# Side-chain choices for a minibinder against an ArsR family regulator

The binder covers a mixed surface on its target, an ArsR family transcriptional regulator: a proline-rich N-terminal stretch, a short loop bearing glutamate and glycine, and an alanine-rich C-terminal helix.

Target sequence: MPACCPPAEPMPPVPREEGEQGEQLARLAKALAHPARVAIIRLLVRHEGCIVGEIVDELPLAQSTISQHLKQLKDAGLVRGEVDGPRICYCVEPGAVALFKALVAAL

Starting binder, a helical design of 80 residues: GKSAEELRREFEEAARRFRRMVARGEVSEEAKRLFMRSYNLLLELREKDEESYYEASWTFQYIMAKMPYRAAYEFLKALR

Structure prediction before any mutation:
Amino acid sequence: MPACCPPAEPMPPVPREEGEQGEQLARLAKALAHPARVAIIRLLVRHEGCIVGEIVDELPLAQSTISQHLKQLKDAGLVRGEVDGPRICYCVEPGAVALFKALVAAL
Amino acid sequence: GKSAEELRREFEEAARRFRRMVARGEVSEEAKRLFMRSYNLLLELREKDEESYYEASWTFQYIMAKMPYRAAYEFLKALR
Repeated sequence: MPACCPPAEPMPPVPREEGEQGEQLARLAKALAHPARVAIIRLLVRHEGCIVGEIVDELPLAQSTISQHLKQLKDAGLVRGEVDGPRICYCVEPGAVALFKALVAAL
Repeated sequence: GKSAEELRREFEEAARRFRRMVARGEVSEEAKRLFMRSYNLLLELREKDEESYYEASWTFQYIMAKMPYRAAYEFLKALR
């Protein structure tokens, strides 16, 4: 497994304040509001590891388009990795995925 | 304390039981105890042996990423 994405802490807590819950939910939902970004998350979760240089081959999208989607996912905290370096390495941030699920359940 | 090997074995046992309960959609007090035990064992392992933590943490992360949303709420709430 590549060292570019060491595991983070496994689980963030659900915020206690309803307003903060809403802010986090909105930020994560906005990041997932595109079928390509859902597909990327699904691929990363299924892969069960960090993907280095292979995401383009598994999706029917241009490299520049995939890079833009990965950057949006990274900015929202759903993925970790190098966006504009000489090497591309991406991992899902499973705590954020689990947090998104929990925030939806709390509605 | 415990060696990294002992912590890894305890983690694998707790996580295996937790994964089975999650696969059945179970959110019980036992499942919450196993979640917290698995989580705390990972934190201890991280301090003892970073490589063992790295492997064990990925196991835990996939359980969490794949669980149903209602289960995620109950377990994340336990961290409060």

However plausible they seem, all structures and binding effects here are computed, not measured. Each mutant is compared with the current lead, initially the starting binder, and every substitution is in the binder.

## Y62R

Would Y62R outcompete the current lead for the target?

Result: No, it is predicted to lose. Y62, on binder helix 3, rests against target E48 and hydrogen-bonds to the G49 backbone. Arginine might seem a natural partner for glutamate, but the mutant cannot be placed reliably, suggesting that charge does not replace the ring's packing.

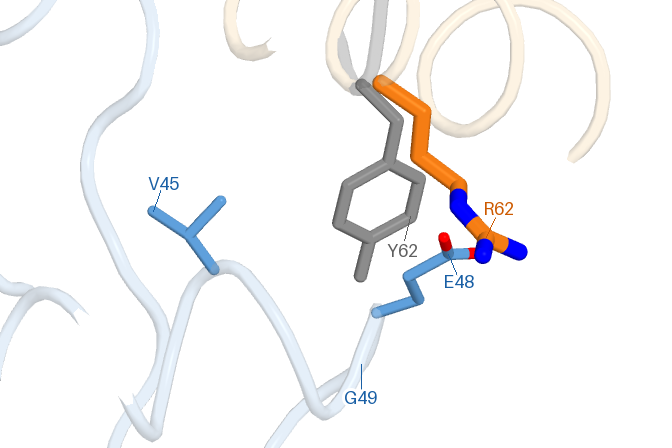
Y62R near target V45, E48 and G49, with the old side chain gray, the new one orange and target residues blue. Each close-up shows one of several predicted models, with close polar atoms joined by dashes; a bond that most other predictions lack is treated as absent in the text.

## Y54T and A65Y

How does Y54T with A65Y compare in affinity with the current lead?

Result: It is predicted to fall short. Binder Y54 covers target M1, P6 and P7, while binder A65 sits against target P94. The new arrangement is uncertain: threonine may cover too little, or tyrosine may crowd alanine's space.

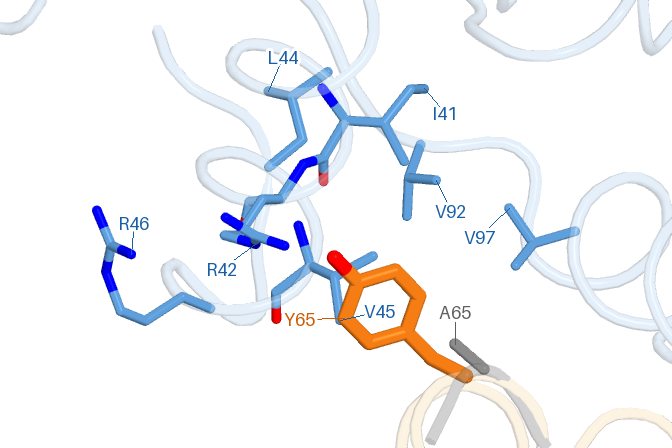
A65Y near target V45, V92 and V97.

## L42I and L76K

Consider L42I with L76K. Does the pair raise, lower or preserve binding?

Result: It lowers predicted binding. Binder L42 makes no lasting target contact, but L76, on helix 4, nestles among target M11, V14, A98 and A102. Putting a charge in that nonpolar patch is the likelier problem, though neither substitution is tested alone.

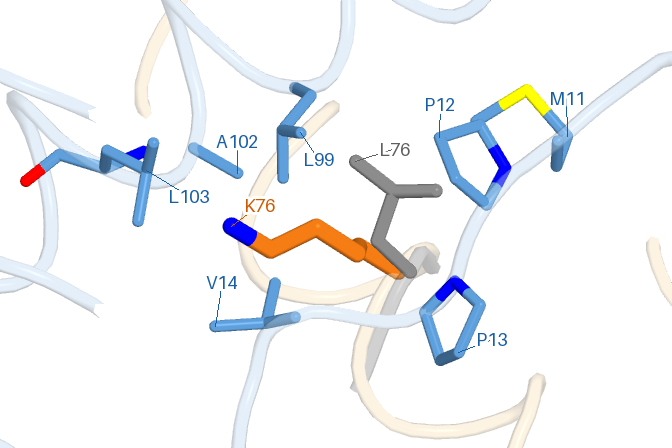
L76K near target M11, V14 and A102.

## Y62E

Is Y62E an upgrade?

Result: No, a predicted downgrade. Glutamate removes the ring and may repel target E48. With both charges losing here, the position seems to need nonpolar bulk.

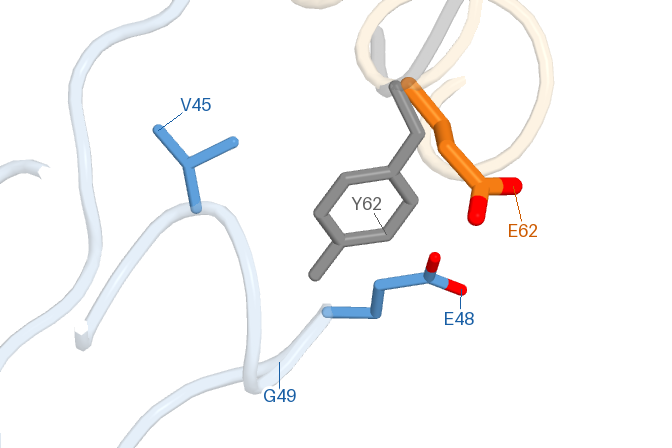
Y62E near target V45, E48 and G49.

## W58L and A65F

What happens to affinity with W58L and A65F?

Result: Predicted affinity falls. Leucine offers less surface than binder W58, which lies against target M1 and P7, while phenylalanine again puts a large ring at position 65. No dependable complex emerges, and either change could be responsible.

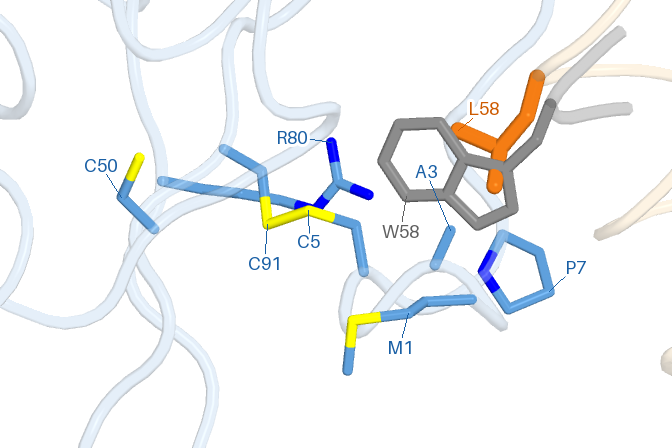
W58L near target M1, P7 and C50.

## W58H and R80Y

Would W58H with R80Y beat the current lead?

Result: No, it is expected to lose. Histidine shrinks the ring facing target M1 and P7, and tyrosine replaces the binder's flexible final side chain, which lies along target R16. The new contacts are too uncertain to assign blame.

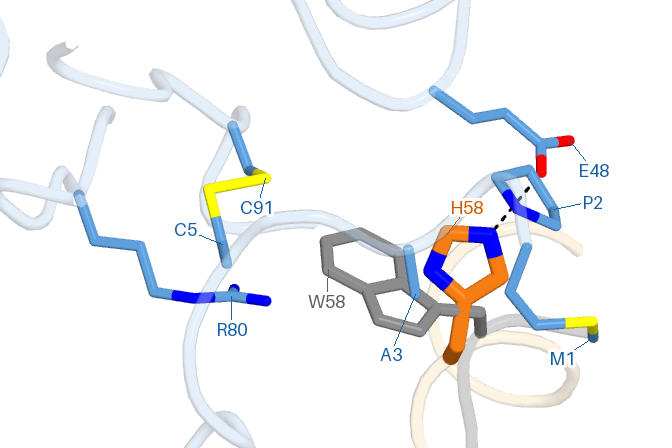
W58H near target M1, A3 and E48.

## Y53K

Where does Y53K stand against the current lead?

Result: Its computed affinity falls short. Binder Y53 hydrogen-bonds to the backbone of target A8. Lysine can also donate a hydrogen bond, but its flexible chain may hold the donor less precisely than a ring does.

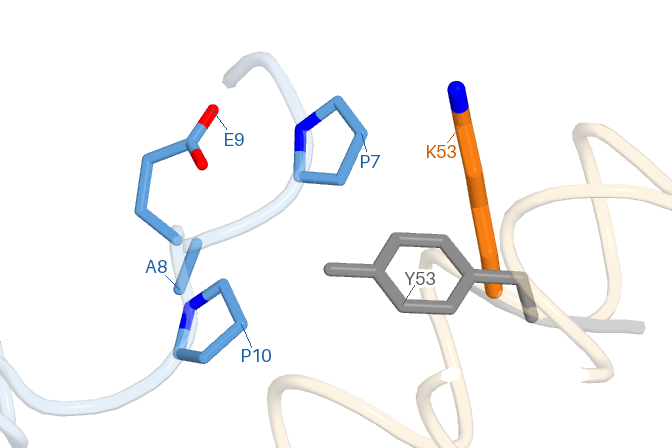
Y53K near target A8, E9 and P10.

## Q61F

Does Q61F raise, lower or preserve binding?

Result: It lowers modelled binding. Binder Q61 leans on target P94. Phenylalanine can stack on proline, yet this mutant finds no settled position, perhaps because the site needs a slimmer, polar side chain.

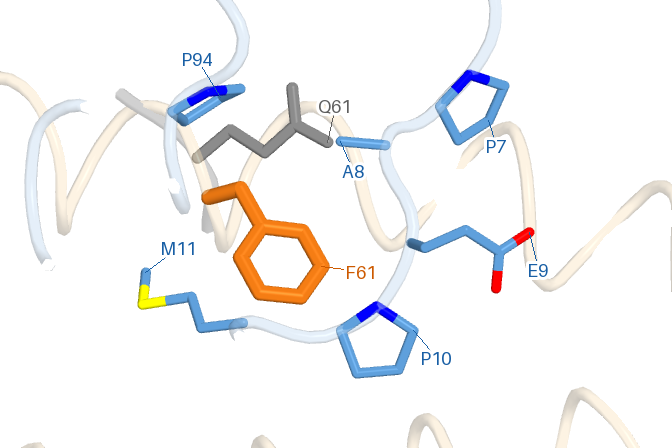
Q61F near target E9, M11 and P94.

## Y39F and Q61F

Is Q61F an upgrade when paired with Y39F?

Result: No, the prediction is a downgrade. Binder Y39, on helix 2, touches target P10, and phenylalanine keeps its ring while dropping the hydroxyl. Since Q61F loses alone, this says little about that hydroxyl.

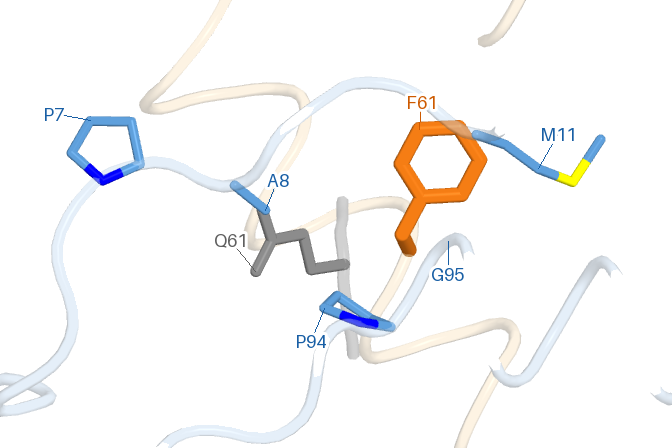
Q61F near target M11, P94 and G95.

## F60Y and Y69E

How does affinity respond to F60Y with Y69E?

Result: Predicted affinity drops. Binder F60 only grazes target M11, whereas binder Y69 lies across target K101 and A105. Glutamate could in principle pair with that lysine, but losing the ring may cost more. The new hydroxyl at 60 could also contribute.

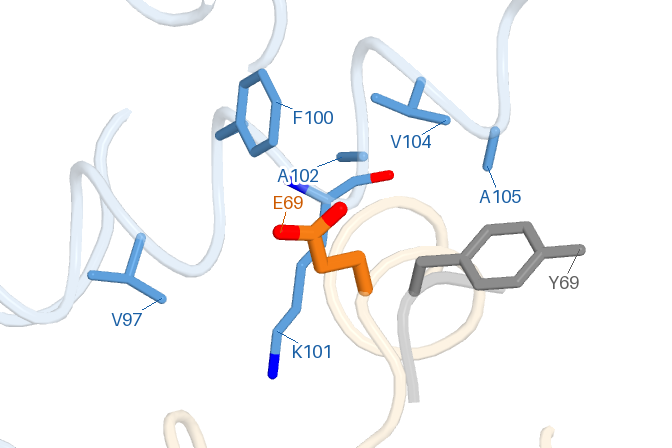
Y69E near target K101, V104 and A105.

## Y54M and Y62N

Would Y54M with Y62N win the target from the current lead?

Result: No, it is predicted to lose. Both binder tyrosines combine packing with a hydrogen bond to the target backbone, Y54 at P2 and Y62 at G49. Removing both plausibly loosens the hold of helix 3, although the new geometry is unresolved.

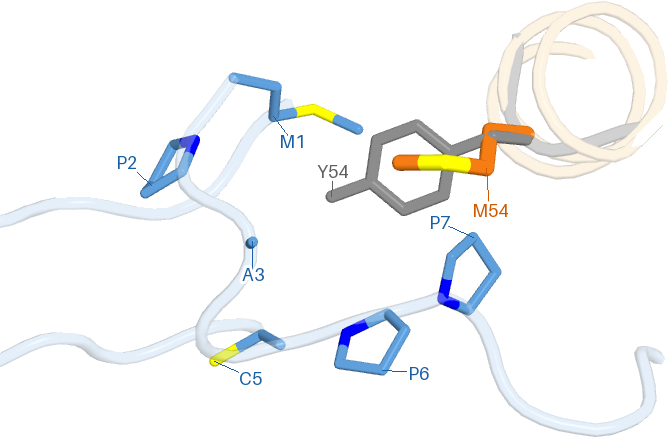
Y54M near target M1, P2, P6 and P7.

## R46L and F60H

How does R46L with F60H measure up to the current lead?

Result: It falls short in predicted affinity. Leucine cannot keep the salt bridge from binder R46 to target E9, and histidine brings polarity beside target M11. Either could explain the loss.

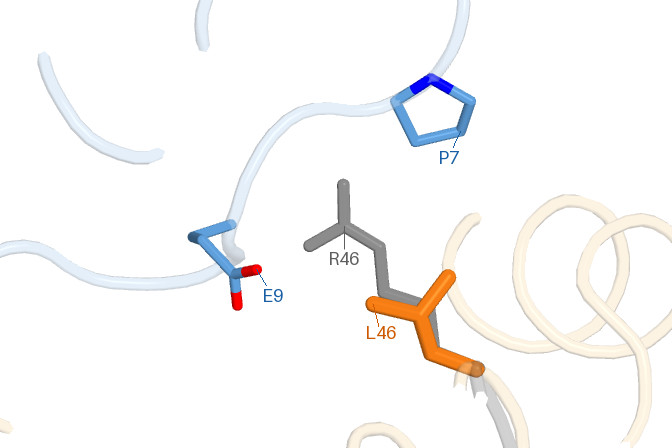
R46L near target P7 and E9.

## Y73F and R80Q

Consider Y73F with R80Q. Is binding raised, lowered or preserved?

Result: Predicted binding is lowered. Binder Y73 covers target A102, A105 and A106, and binder R80 meets target R16. The pair removes a hydroxyl and a charge, but without a trustworthy complex the contacts do not explain the outcome.

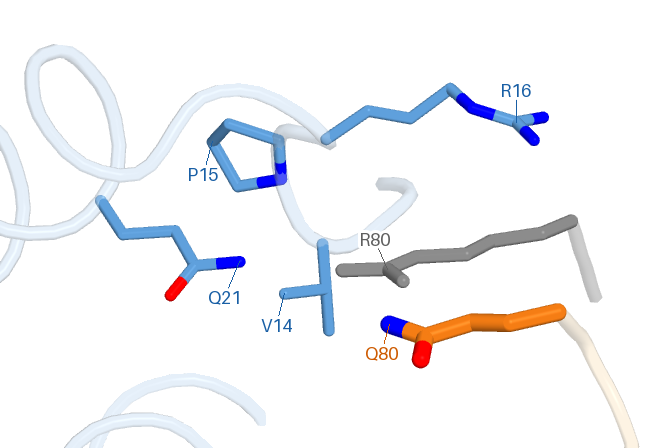
R80Q near target V14, P15 and R16.

## W58H and Y62M

Is W58H with Y62M an upgrade?

Result: Yes, a predicted upgrade, and this mutant becomes the current lead. Binder H58 still touches target M1, trades P7 for G49, and hydrogen-bonds to the E48 backbone. Binder M62 gives up tyrosine's hydrogen bond but spreads over target V45, E48, G49 and P94. Elsewhere, binder Y69 and Y73 lose touch with target A105.

Methionine plausibly supplies nonpolar packing that arginine, glutamate and asparagine do not, while histidine takes over hydrogen bonding to the loop. Neither earns the credit alone, and W58H also appears in a losing pair with R80Y.

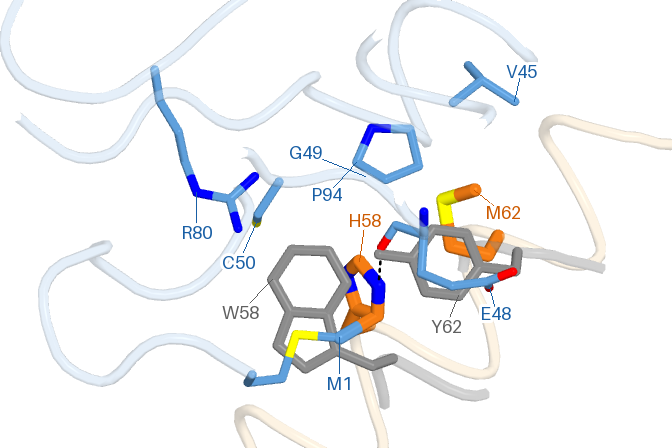
Y62M and W58H near target M1, V45, E48, G49 and P94.

## Y54F and Y73F

What do Y54F and Y73F together do to affinity?

Result: Predicted affinity falls. Binder F54 keeps target P7 but loses M1 and P6, while binder F73 adds target V14 and A105 to A102 and A106. The loss at 54 may outweigh those gains, though Y73F belongs to an earlier losing pair too.

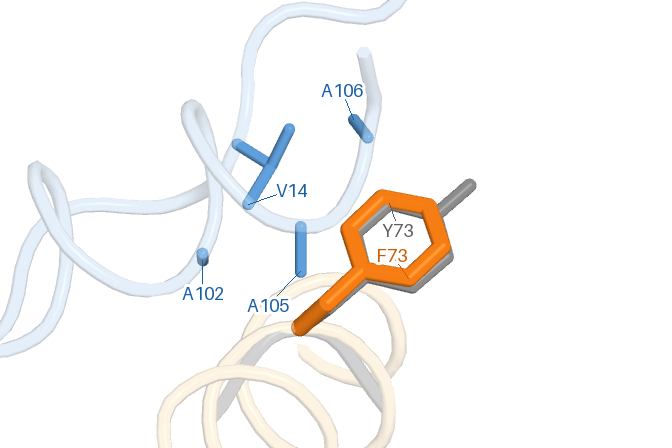
Y73F near target V14, A102, A105 and A106.

## R80Q

Would R80Q alone outcompete the current lead?

Result: Yes, it is predicted to, and it is carried forward. Like arginine in the preceding lead, glutamine touches target V14 and R16 and hydrogen-bonds to the V14 and P15 backbone. Its own backbone adds a bond to R16, while binder L79 loses target M11.

Removing a positive charge beside target R16 may ease repulsion. The earlier losses with neutral residues at 80 involve second substitutions and a different lead, so neutrality is no guarantee.

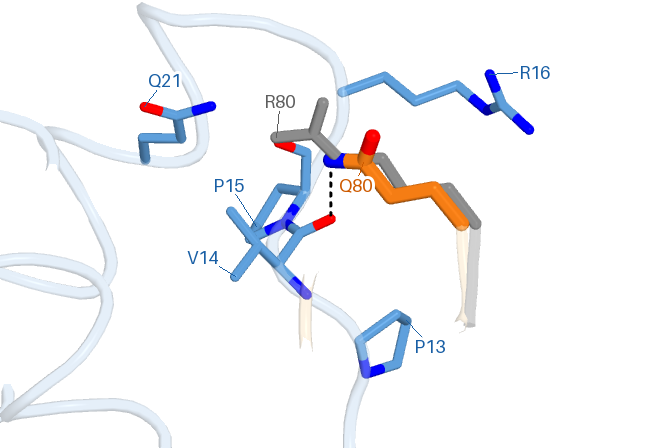
R80Q near target P13, V14, P15 and R16.

## Q61Y and L76W

How does Q61Y with L76W compare with the current lead?

Result: Its predicted affinity falls far short. In the lead, binder Q61 bridges two target segments by hydrogen-bonding to the backbones of E9 and G95, and binder L76 fits against target M11, A98 and L99. The mutant has no reliable placement. Tyrosine probably cannot reproduce the amide's bridge, consistent with Q61F, and tryptophan may overfill leucine's site.

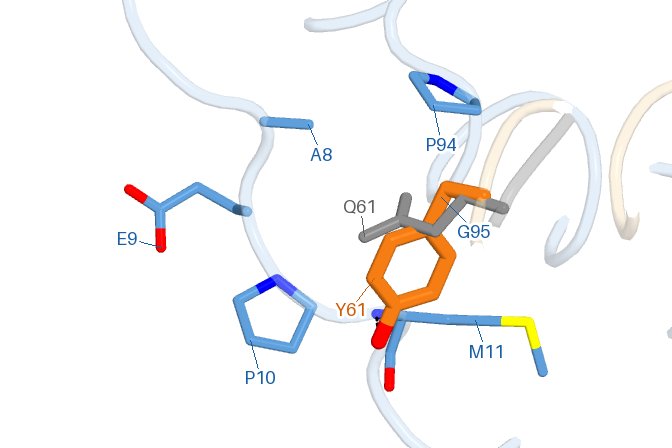
Q61Y near target E9, M11, P94 and G95.

## S57N and Q80H

Take S57N with Q80H. Does the pair raise, lower or preserve binding?

Result: It raises predicted binding, and both substitutions join the current lead. Binder S57 has no consistent partner, whereas the longer asparagine hydrogen-bonds to the backbone of target P7 and E9. Binder H80 keeps the bond to target V14 and rests on R16, but drops glutamine's other hydrogen bonds.

Binder Y39 and L43 also gain target P10, and binder R46 regains its salt bridge with target E9. In exchange, binder Y54 loses target P7, and binder H58 loses target M1 and R80. Asparagine is a tempting explanation, but its effect is not isolated.

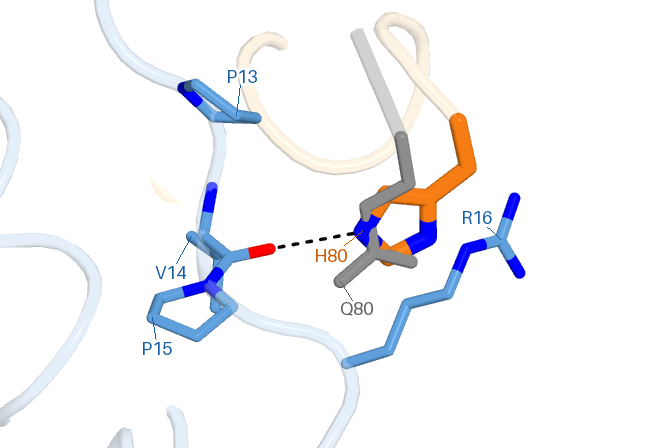
Q80H near target V14, P15 and R16.

## M64I

Is M64I an upgrade?

Result: No, a large predicted downgrade. Isoleucine keeps methionine's contact with target M11 and adds A98, while binder Y54 and L76 gain target P7 and L99, respectively. However, binder Y39, R46 and Y53 lose their respective holds on target P10, E9 and A8. The branched side chain may shift the fit enough to loosen that whole stretch.

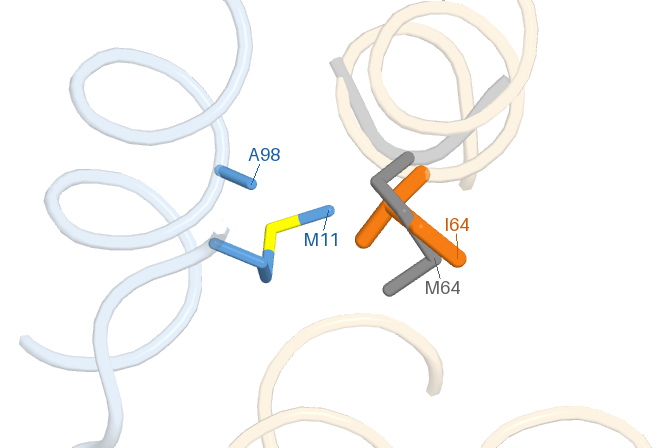
M64I near target M11 and A98.

## What this target wants from a binder

The best design carries S57N, W58H, Y62M and R80H, and its predicted binding is far better than that of the start.

Final sequence: GKSAEELRREFEEAARRFRRMVARGEVSEEAKRLFMRSYNLLLELREKDEESYYEANHTFQMIMAKMPYRAAYEFLKALH

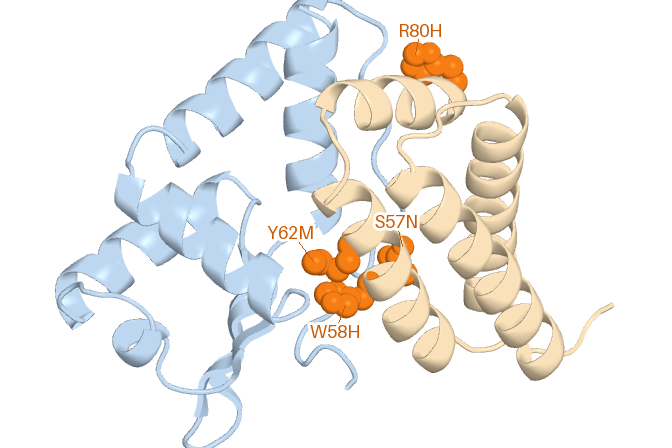
The final complex, with the target pale blue, the binder pale orange and side chains that differ from the start as orange spheres.

The predictions favor a binder whose helix 3 offers compact polar groups to exposed target backbone: N57 to P7 and E9, H58 to E48, and Q61 to E9 and G95. Around these they favor fitted nonpolar side chains, with binder M62 against target V45 and P94, binder M64 and L76 at target M11, and a small binder A65 beside target P94.

Toward the edges, the favored binder keeps Y39, R46, Y53 and Y54 along the target's proline-rich stretch, Y69 and Y73 on its C-terminal helix, and glutamine or histidine at 80 beside target R16.

Single substitutions argue against charge at binder position 62, lysine at 53, phenylalanine at 61 and especially isoleucine at 64. Less directly, paired ones argue against large rings at 65 and charge or extra bulk at 76.